# Shaping a minibinder against the UPF0178 protein FB479_103163

The surface covered here belongs to FB479_103163, a UPF0178 protein from Bacillota. It is mostly helical, with nonpolar patches bordered by charged side chains, and a 91-residue minibinder lays two helices across it.

Target sequence: MSKGRVLIDADACPRQALLTAQALCKELDWICLTFASYNHQIGNANHVTVDAGPQAVDMKLANETSSGDVVVTQDIGLAALILGKRAYALTPHGMVFDPERIAFHLEERNEKARYRRGGGRTKGPAARTREDDQRFSESLRFLMERGDQQ

Starting binder: NSEKEKEAILRFLQNIIEFLFIAQKPVKQEIQRYRKKIEEEEDDDDDDDDDDDEEEEHEENEEILYQLEDIYEILLYFFIFLVILLYKVAQ

Predicted structure:
Amino acid sequence: MSKGRVLIDADACPRQALLTAQALCKELDWICLTFASYNHQIGNANHVTVDAGPQAVDMKLANETSSGDVVVTQDIGLAALILGKRAYALTPHGMVFDPERIAFHLEERNEKARYRRGGGRTKGPAARTREDDQRFSESLRFLMERGDQQ
Amino acid sequence: NSEKEKEAILRFLQNIIEFLFIAQKPVKQEIQRYRKKIEEEEDDDDDDDDDDDEEEEHEENEEILYQLEDIYEILLYFFIFLVILLYKVAQ
Repeated sequence: MSKGRVLIDADACPRQALLTAQALCKELDWICLTFASYNHQIGNANHVTVDAGPQAVDMKLANETSSGDVVVTQDIGLAALILGKRAYALTPHGMVFDPERIAFHLEERNEKARYRRGGGRTKGPAARTREDDQRFSESLRFLMERGDQQ
Repeated sequence: NSEKEKEAILRFLQNIIEFLFIAQKPVKQEIQRYRKKIEEEEDDDDDDDDDDDEEEEHEENEEILYQLEDIYEILLYFFIFLVILLYKVAQ
């Protein structure tokens, strides 16, 4: 009888973020439920292997998500679905999703797409830093403690 | 009776949200496919073989990519709108 669950696509999550989530779940008596494609081995008793490939992993994760769960993802579409299930979502870099933040991020993507059509170039994602690890840990703990309060 | 109607509306919205999540995946896949195709065309440094047909195909691929990105953006805005609406109804 755990206090809550954190759900993670292990194929898409940086290893340090995964380790942080597992440590926090152990500390706070939460279940860390990991999902990955077949042939992926993870030392986690609460692991779900998905045979149908990477695209099936996010659908299986979404179907398993219940109200109050916390999901780690960078996929805006998956995050929106998770929020629609009245669960929480954050990126492995510590950005917490909410409806207003998702709308803002879509507007930024739209402006970047128009900029690229005009010949401009945008940078890809930066490498993960120690500050990303700290922000992720703090944000994840915040969501886990918020869920306990209801 | 009002609670029954509210629950039906929430179930309906959730079903639409799930449908849109499934429907957007092929669009996202095509976007990624065209991005990869265009990236490979830009990396090709073959100076004597860029004929008019190849240059025109590259421009067509870029136009298709932009149209797919516009469609995907519309789908995501609608998706977000439904999530916000679901939150308001649930209160």

The binder's first helix faces the target around Met59 and Leu81, while its second runs from target Arg117 past Leu106 to Gly84. Every replacement is made in the binder, on the best design so far, called the template. All structures and verdicts come from computation, with no affinity measured.

## 1. Positions 73 and 83

With lysine in place of Glu73 and isoleucine in place of Val83, predicted engagement of the target is about unchanged. Lys73 keeps the hydrogen bond to target Asn110 but loses the packing. Ile83 still touches target Ala80 and Leu83, though not Gly84. The starting design remains the template.

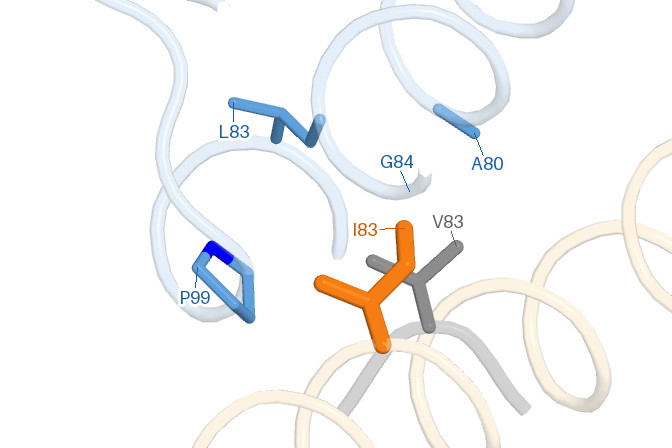
Isoleucine in place of Val83 near target Ala80, Leu83 and Gly84, with the old side chain gray, the new one orange and target residues blue. Each close-up shows one of several predicted models, with close polar atoms joined by dashes; the text follows the consensus of the predictions, so the two can differ.

## 2. Positions 21, 25 and 79

Histidine in place of Phe21, isoleucine in place of Lys25 and valine in place of Phe79 leave the predicted hold looser. No reliable pose emerges. Both phenylalanines cover target Gly77 and Leu81 in the template, so shrinking them may strip a shared nonpolar patch.

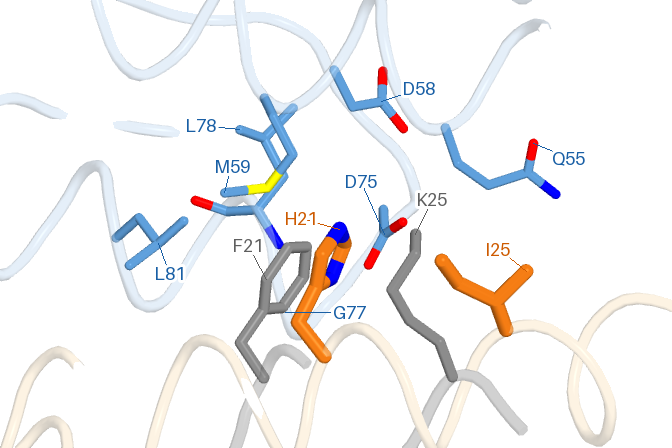
Histidine in place of Phe21 and isoleucine in place of Lys25, near target Asp58, Met59 and Leu81.

## 3. Positions 73, 77 and 90

With valine in place of Glu73, phenylalanine in place of Tyr77 and phenylalanine in place of Ala90, contact should weaken. The binder cannot be placed with confidence. The side chains that hydrogen-bond to target Asn110 and Glu107 are both replaced, which may contribute.

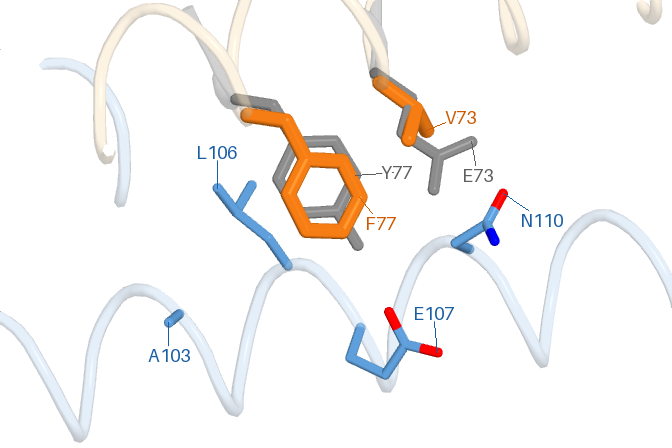
Phenylalanine in place of Tyr77 and valine in place of Glu73, near target Leu106, Glu107 and Asn110.

## 4. Positions 24, 35 and 66

Tyrosine in place of Gln24, glutamate in place of Arg35 and tryptophan in place of Tyr66 intensify predicted engagement. Where Gln24 had no lasting contact, Tyr24 packs against and hydrogen-bonds to target Asp75 and Gly77. Position 35 trades repulsion near target Arg116 for a salt bridge to Arg109. Trp66 still lies against target Arg117 and adds a backbone hydrogen bond. Any of these could help, and this mutant becomes the template.

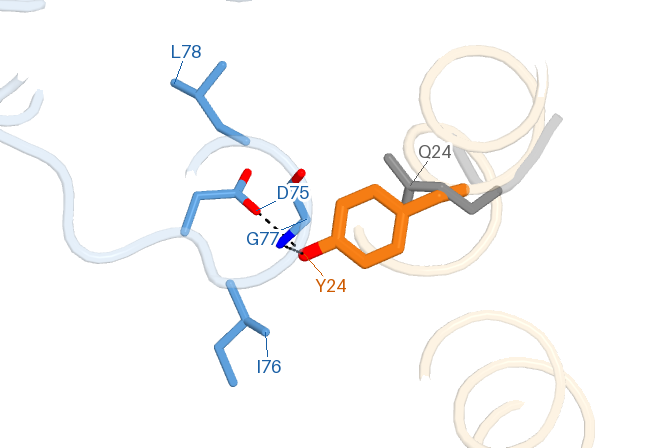
Tyrosine in place of Gln24, beside target Asp75 and Gly77.

## 5. Positions 73, 80 and 84

Leucine in place of Glu73, leucine in place of Ile80 and tryptophan in place of Ile84 loosen the modelled hold. Leu73 cannot hydrogen-bond to target Asn110, and Leu80 exchanges target Leu106 for Pro99. Trp84 loses the contact Ile84 made with that proline, so its bulk apparently adds nothing.

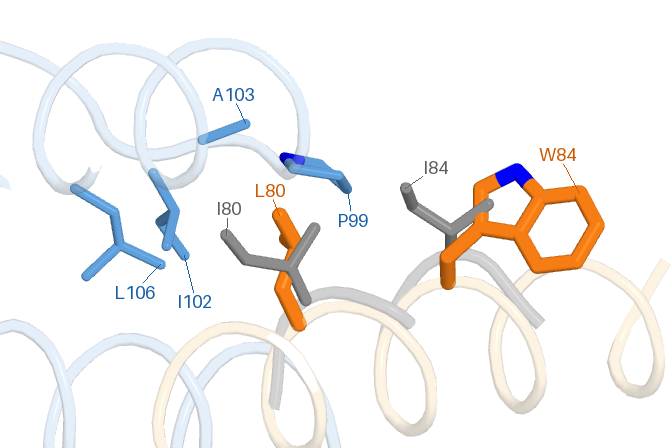
Leucine in place of Ile80 and tryptophan in place of Ile84, near target Pro99, Ile102 and Leu106.

## 6. Position 25

With leucine in place of Lys25, contact should strengthen. Lysine made a salt bridge to target Asp58 and a hydrogen bond to the Gln55 backbone. Leucine packs against both residues and Met59, while binder Lys28 picks up the Asp58 bridge. The design seems to gain nonpolar cover without leaving that charge unpaired, and becomes the template.

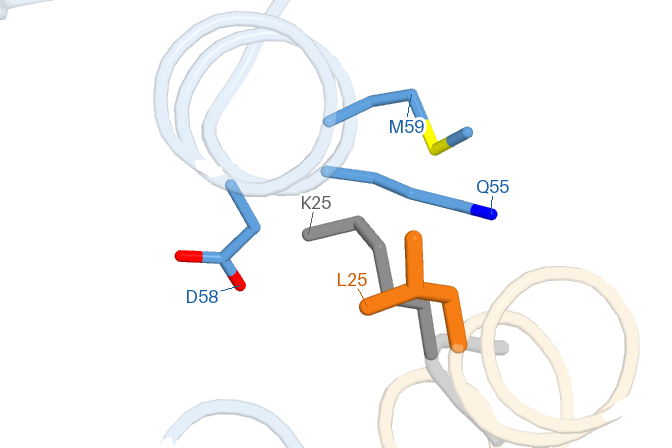
Leucine in place of Lys25, with target Gln55, Asp58 and Met59.

## 7. Positions 25, 28 and 86

Predicted engagement wanes with isoleucine in place of Leu25, arginine in place of Lys28 and phenylalanine in place of Leu86. Arg28 and Phe86 keep their predecessors' partners, but Ile25 no longer packs on target Asp58. Branching near the backbone may fit less well here, though this mutant does not isolate it.

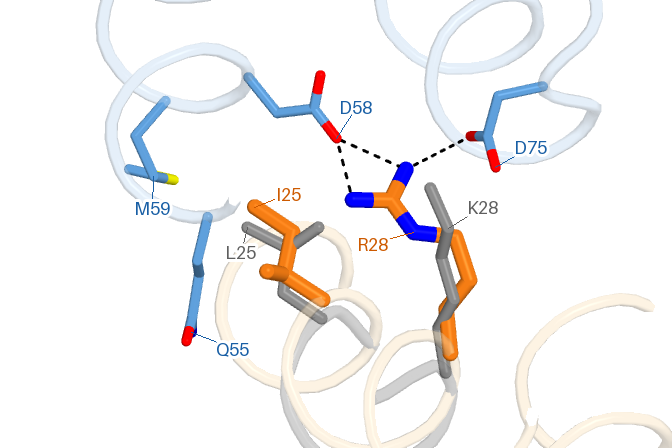
Arginine in place of Lys28 and isoleucine in place of Leu25, near target Gln55, Asp58 and Asp75.

## 8. Position 26

Threonine in place of Pro26 leaves the predicted hold far looser. Proline only grazes target Gln55, and threonine makes no steady contact. Yet packing disappears elsewhere, including binder Ile17 on target Leu81 and binder Ile80 on target Ala103. Proline may shape the first helix in a way that seats other side chains.

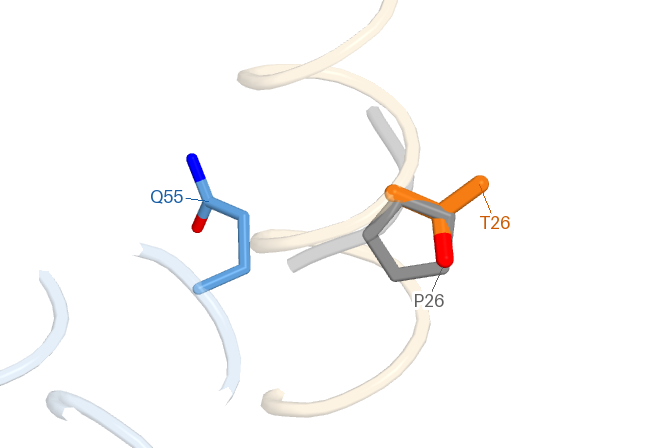
Threonine in place of Pro26, near target Gln55.

## 9. Positions 24, 35 and 87

With arginine in place of Tyr24, aspartate in place of Glu35 and glutamine in place of Tyr87, contact should weaken sharply. No dependable pose is found. Gone are the rings against target Asp75 and Leu83, and the acid facing target Arg116 is shorter, but the costs cannot be separated.

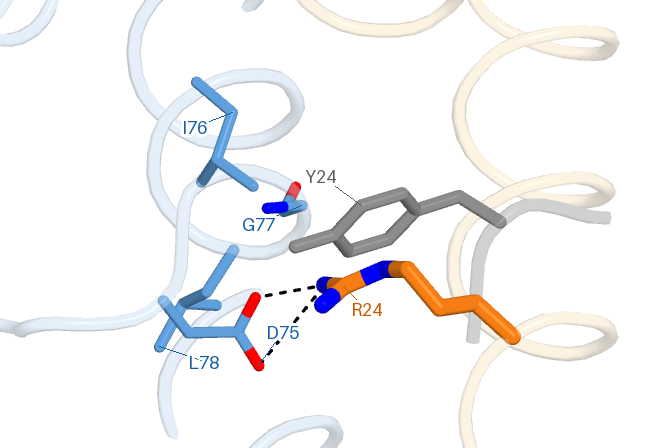
Arginine in place of Tyr24, near target Asp75 and Gly77.

## 10. Positions 18, 24 and 73

Modelled engagement falls steeply with glutamine in place of Glu18, leucine in place of Tyr24 and glutamine in place of Glu73. Leucine cannot make tyrosine's side-chain hydrogen bonds, and the binder loses negative charge facing a target rich in basic residues. Without a trustworthy pose, the cause stays open.

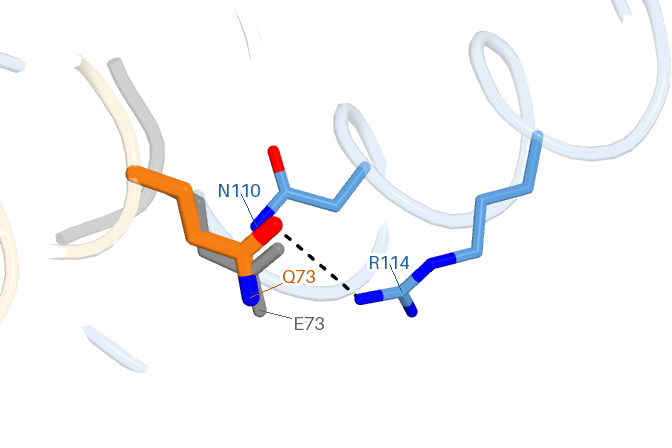
Glutamine in place of Glu73, near target Asn110 and Arg114.

## 11. Position 79

Tyrosine in place of Phe79 makes the predicted hold much looser. The ring still covers target Gly77, Ala80 and Leu81, and even adds backbone hydrogen bonds there. However, binder Leu76 loses target Ile76, and binder Val83 loses target Leu83. Accommodating the hydroxyl may disturb neighboring packing and cost more than those bonds repay.

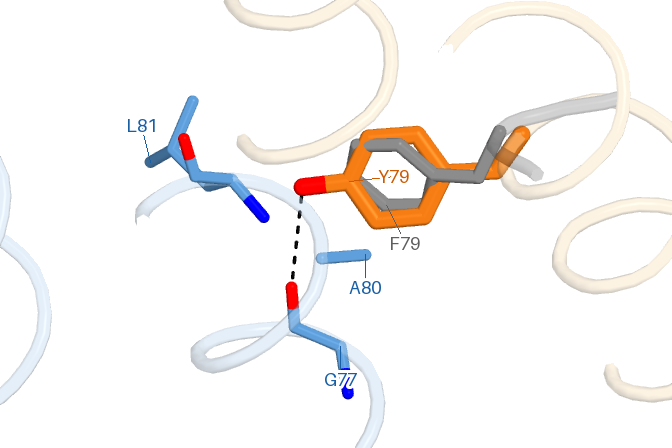
Tyrosine in place of Phe79, with target Gly77, Ala80 and Leu81.

## 12. Position 83

With methionine in place of Val83, contact should weaken. Methionine keeps target Ala80 and Leu83 and reaches on to Pro99 and Ile102, so the contacts do not explain the drop. Since isoleucine appeared in a neutral mutant, the site may prefer a compact, branched side chain.

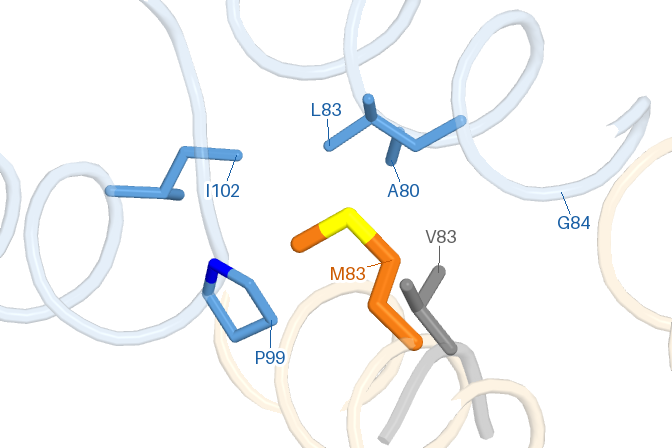
Methionine in place of Val83, among target Ala80, Leu83, Pro99 and Ile102.

## 13. Positions 21, 25 and 77

Predicted engagement wanes greatly with leucine in place of Phe21, phenylalanine in place of Leu25 and tryptophan in place of Tyr77. Phe21 spanned the target from Asp58 and Met59 to Leu78 and Leu81, whereas leucine retains only Leu81. Phe25 loses target Gln55, and Trp77 gains target Ala103 but gives up the Glu107 hydrogen bond. Position 21 is a plausible, unproven cause.

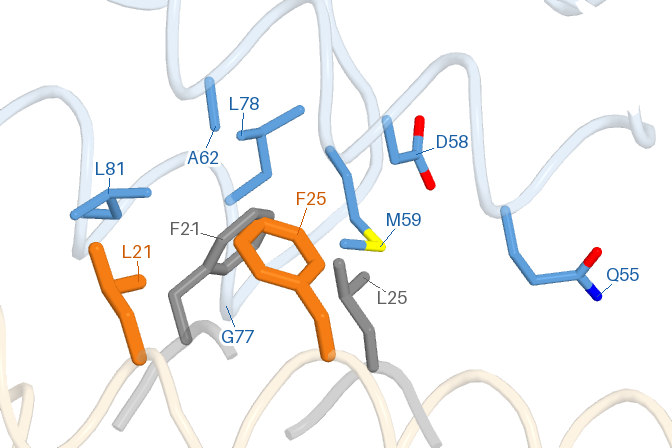
Leucine in place of Phe21 and phenylalanine in place of Leu25, near target Met59, Leu78 and Leu81.

## 14. Positions 10 and 73

Isoleucine in place of Leu10 and methionine in place of Glu73 tighten the modelled hold. Position 10 merely brushes target Arg86 either way. Met73 gives up the hydrogen bond to target Asn110 but packs on both it and Leu106, making its long nonpolar chain the likelier contributor. This mutant is the new template.

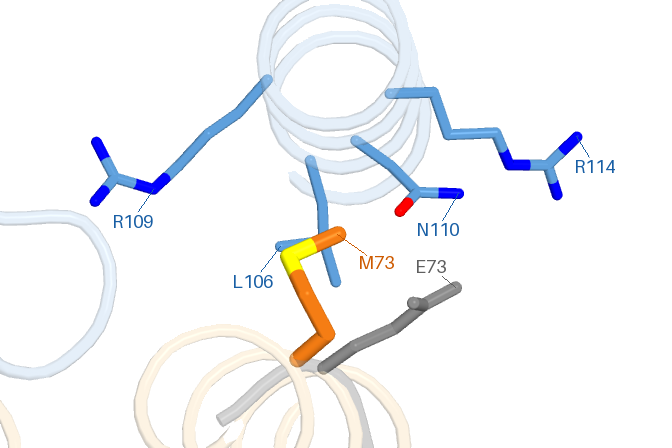
Methionine in place of Glu73, with target Leu106 and Asn110.

## 15. Positions 17, 21 and 42

With alanine in place of Ile17, tyrosine in place of Phe21 and arginine in place of Glu42, contact should weaken greatly. Ala17 scarcely reaches target Leu81, where isoleucine packed, and Tyr21 loses target Asp58 and Ala62. Arg42 brings a like charge near target Arg121, where glutamate had no steady contact. All three could hurt.

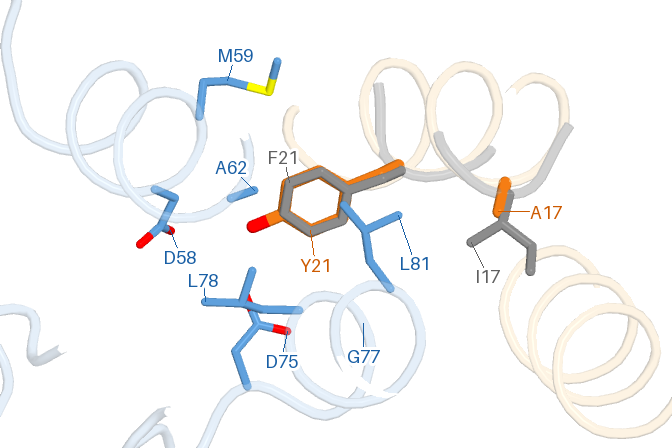
Tyrosine in place of Phe21 and alanine in place of Ile17, near target Asp58, Ala62 and Leu81.

## 16. Positions 24, 25 and 79

Predicted engagement intensifies with phenylalanine in place of Tyr24, tryptophan in place of Leu25 and methionine in place of Phe79. Phe24 loses tyrosine's contacts, and Met79 keeps target Ala80 but not Gly77. Trp25 covers target Gln55 and Met59, exchanging Asp58 for Ala56, while binder Glu69 gains a salt bridge to target Arg117. The broad indole may offset the losses, though the contacts explain the gain only partly. These replacements are kept.

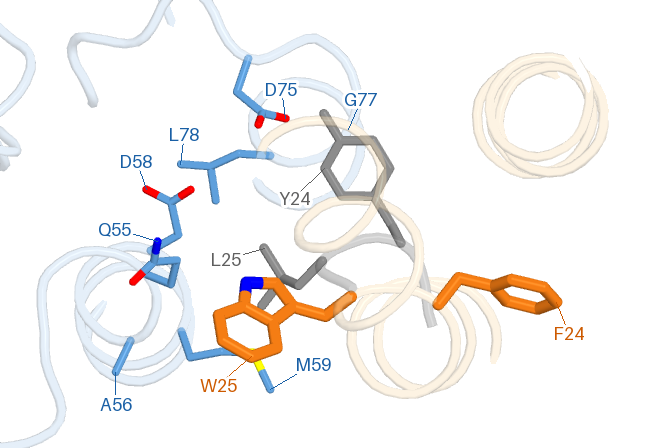
Tryptophan in place of Leu25 and phenylalanine in place of Tyr24, near target Gln55, Ala56, Met59 and Asp75.

## What the target favors

Mutant 16 is the best overall, with a confidently modelled interface and predicted binding far better than the start. It carries Ile10, Phe24, Trp25, Glu35, Trp66, Met73 and Met79.

Final binder: NSEKEKEAIIRFLQNIIEFLFIAFWPVKQEIQRYEKKIEEEEDDDDDDDDDDDEEEEHEENEEILWQLEDIYMILLYFMIFLVILLYKVAQ

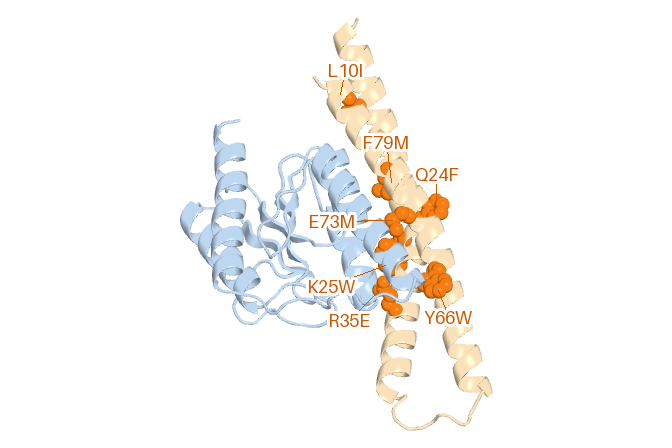
The final complex, with the target pale blue, the binder pale orange and side chains that differ from the start as orange spheres.

On the first helix, the predictions favor nonpolar cover for target Met59, Leu78 and Leu81: isoleucine at binder position 17, phenylalanine at 21, and leucine or tryptophan at 25. On the second, Met73, Tyr77 and Ile80 cover target Leu106, while Val83 and Tyr87 meet target Leu83 and Pro99.

Around the edges, they favor complementary charge, with binder Lys28 facing target Asp58 and Asp75, and binder Glu69 and Asp70 facing target Arg117. Positive charges near the target's arginines look unhelpful, although that evidence comes from combined replacements.

The clearest things to avoid, each tested alone, are threonine at binder position 26, tyrosine at 79 and methionine at 83. The last two show that an added hydrogen bond or a longer reach need not improve predicted binding.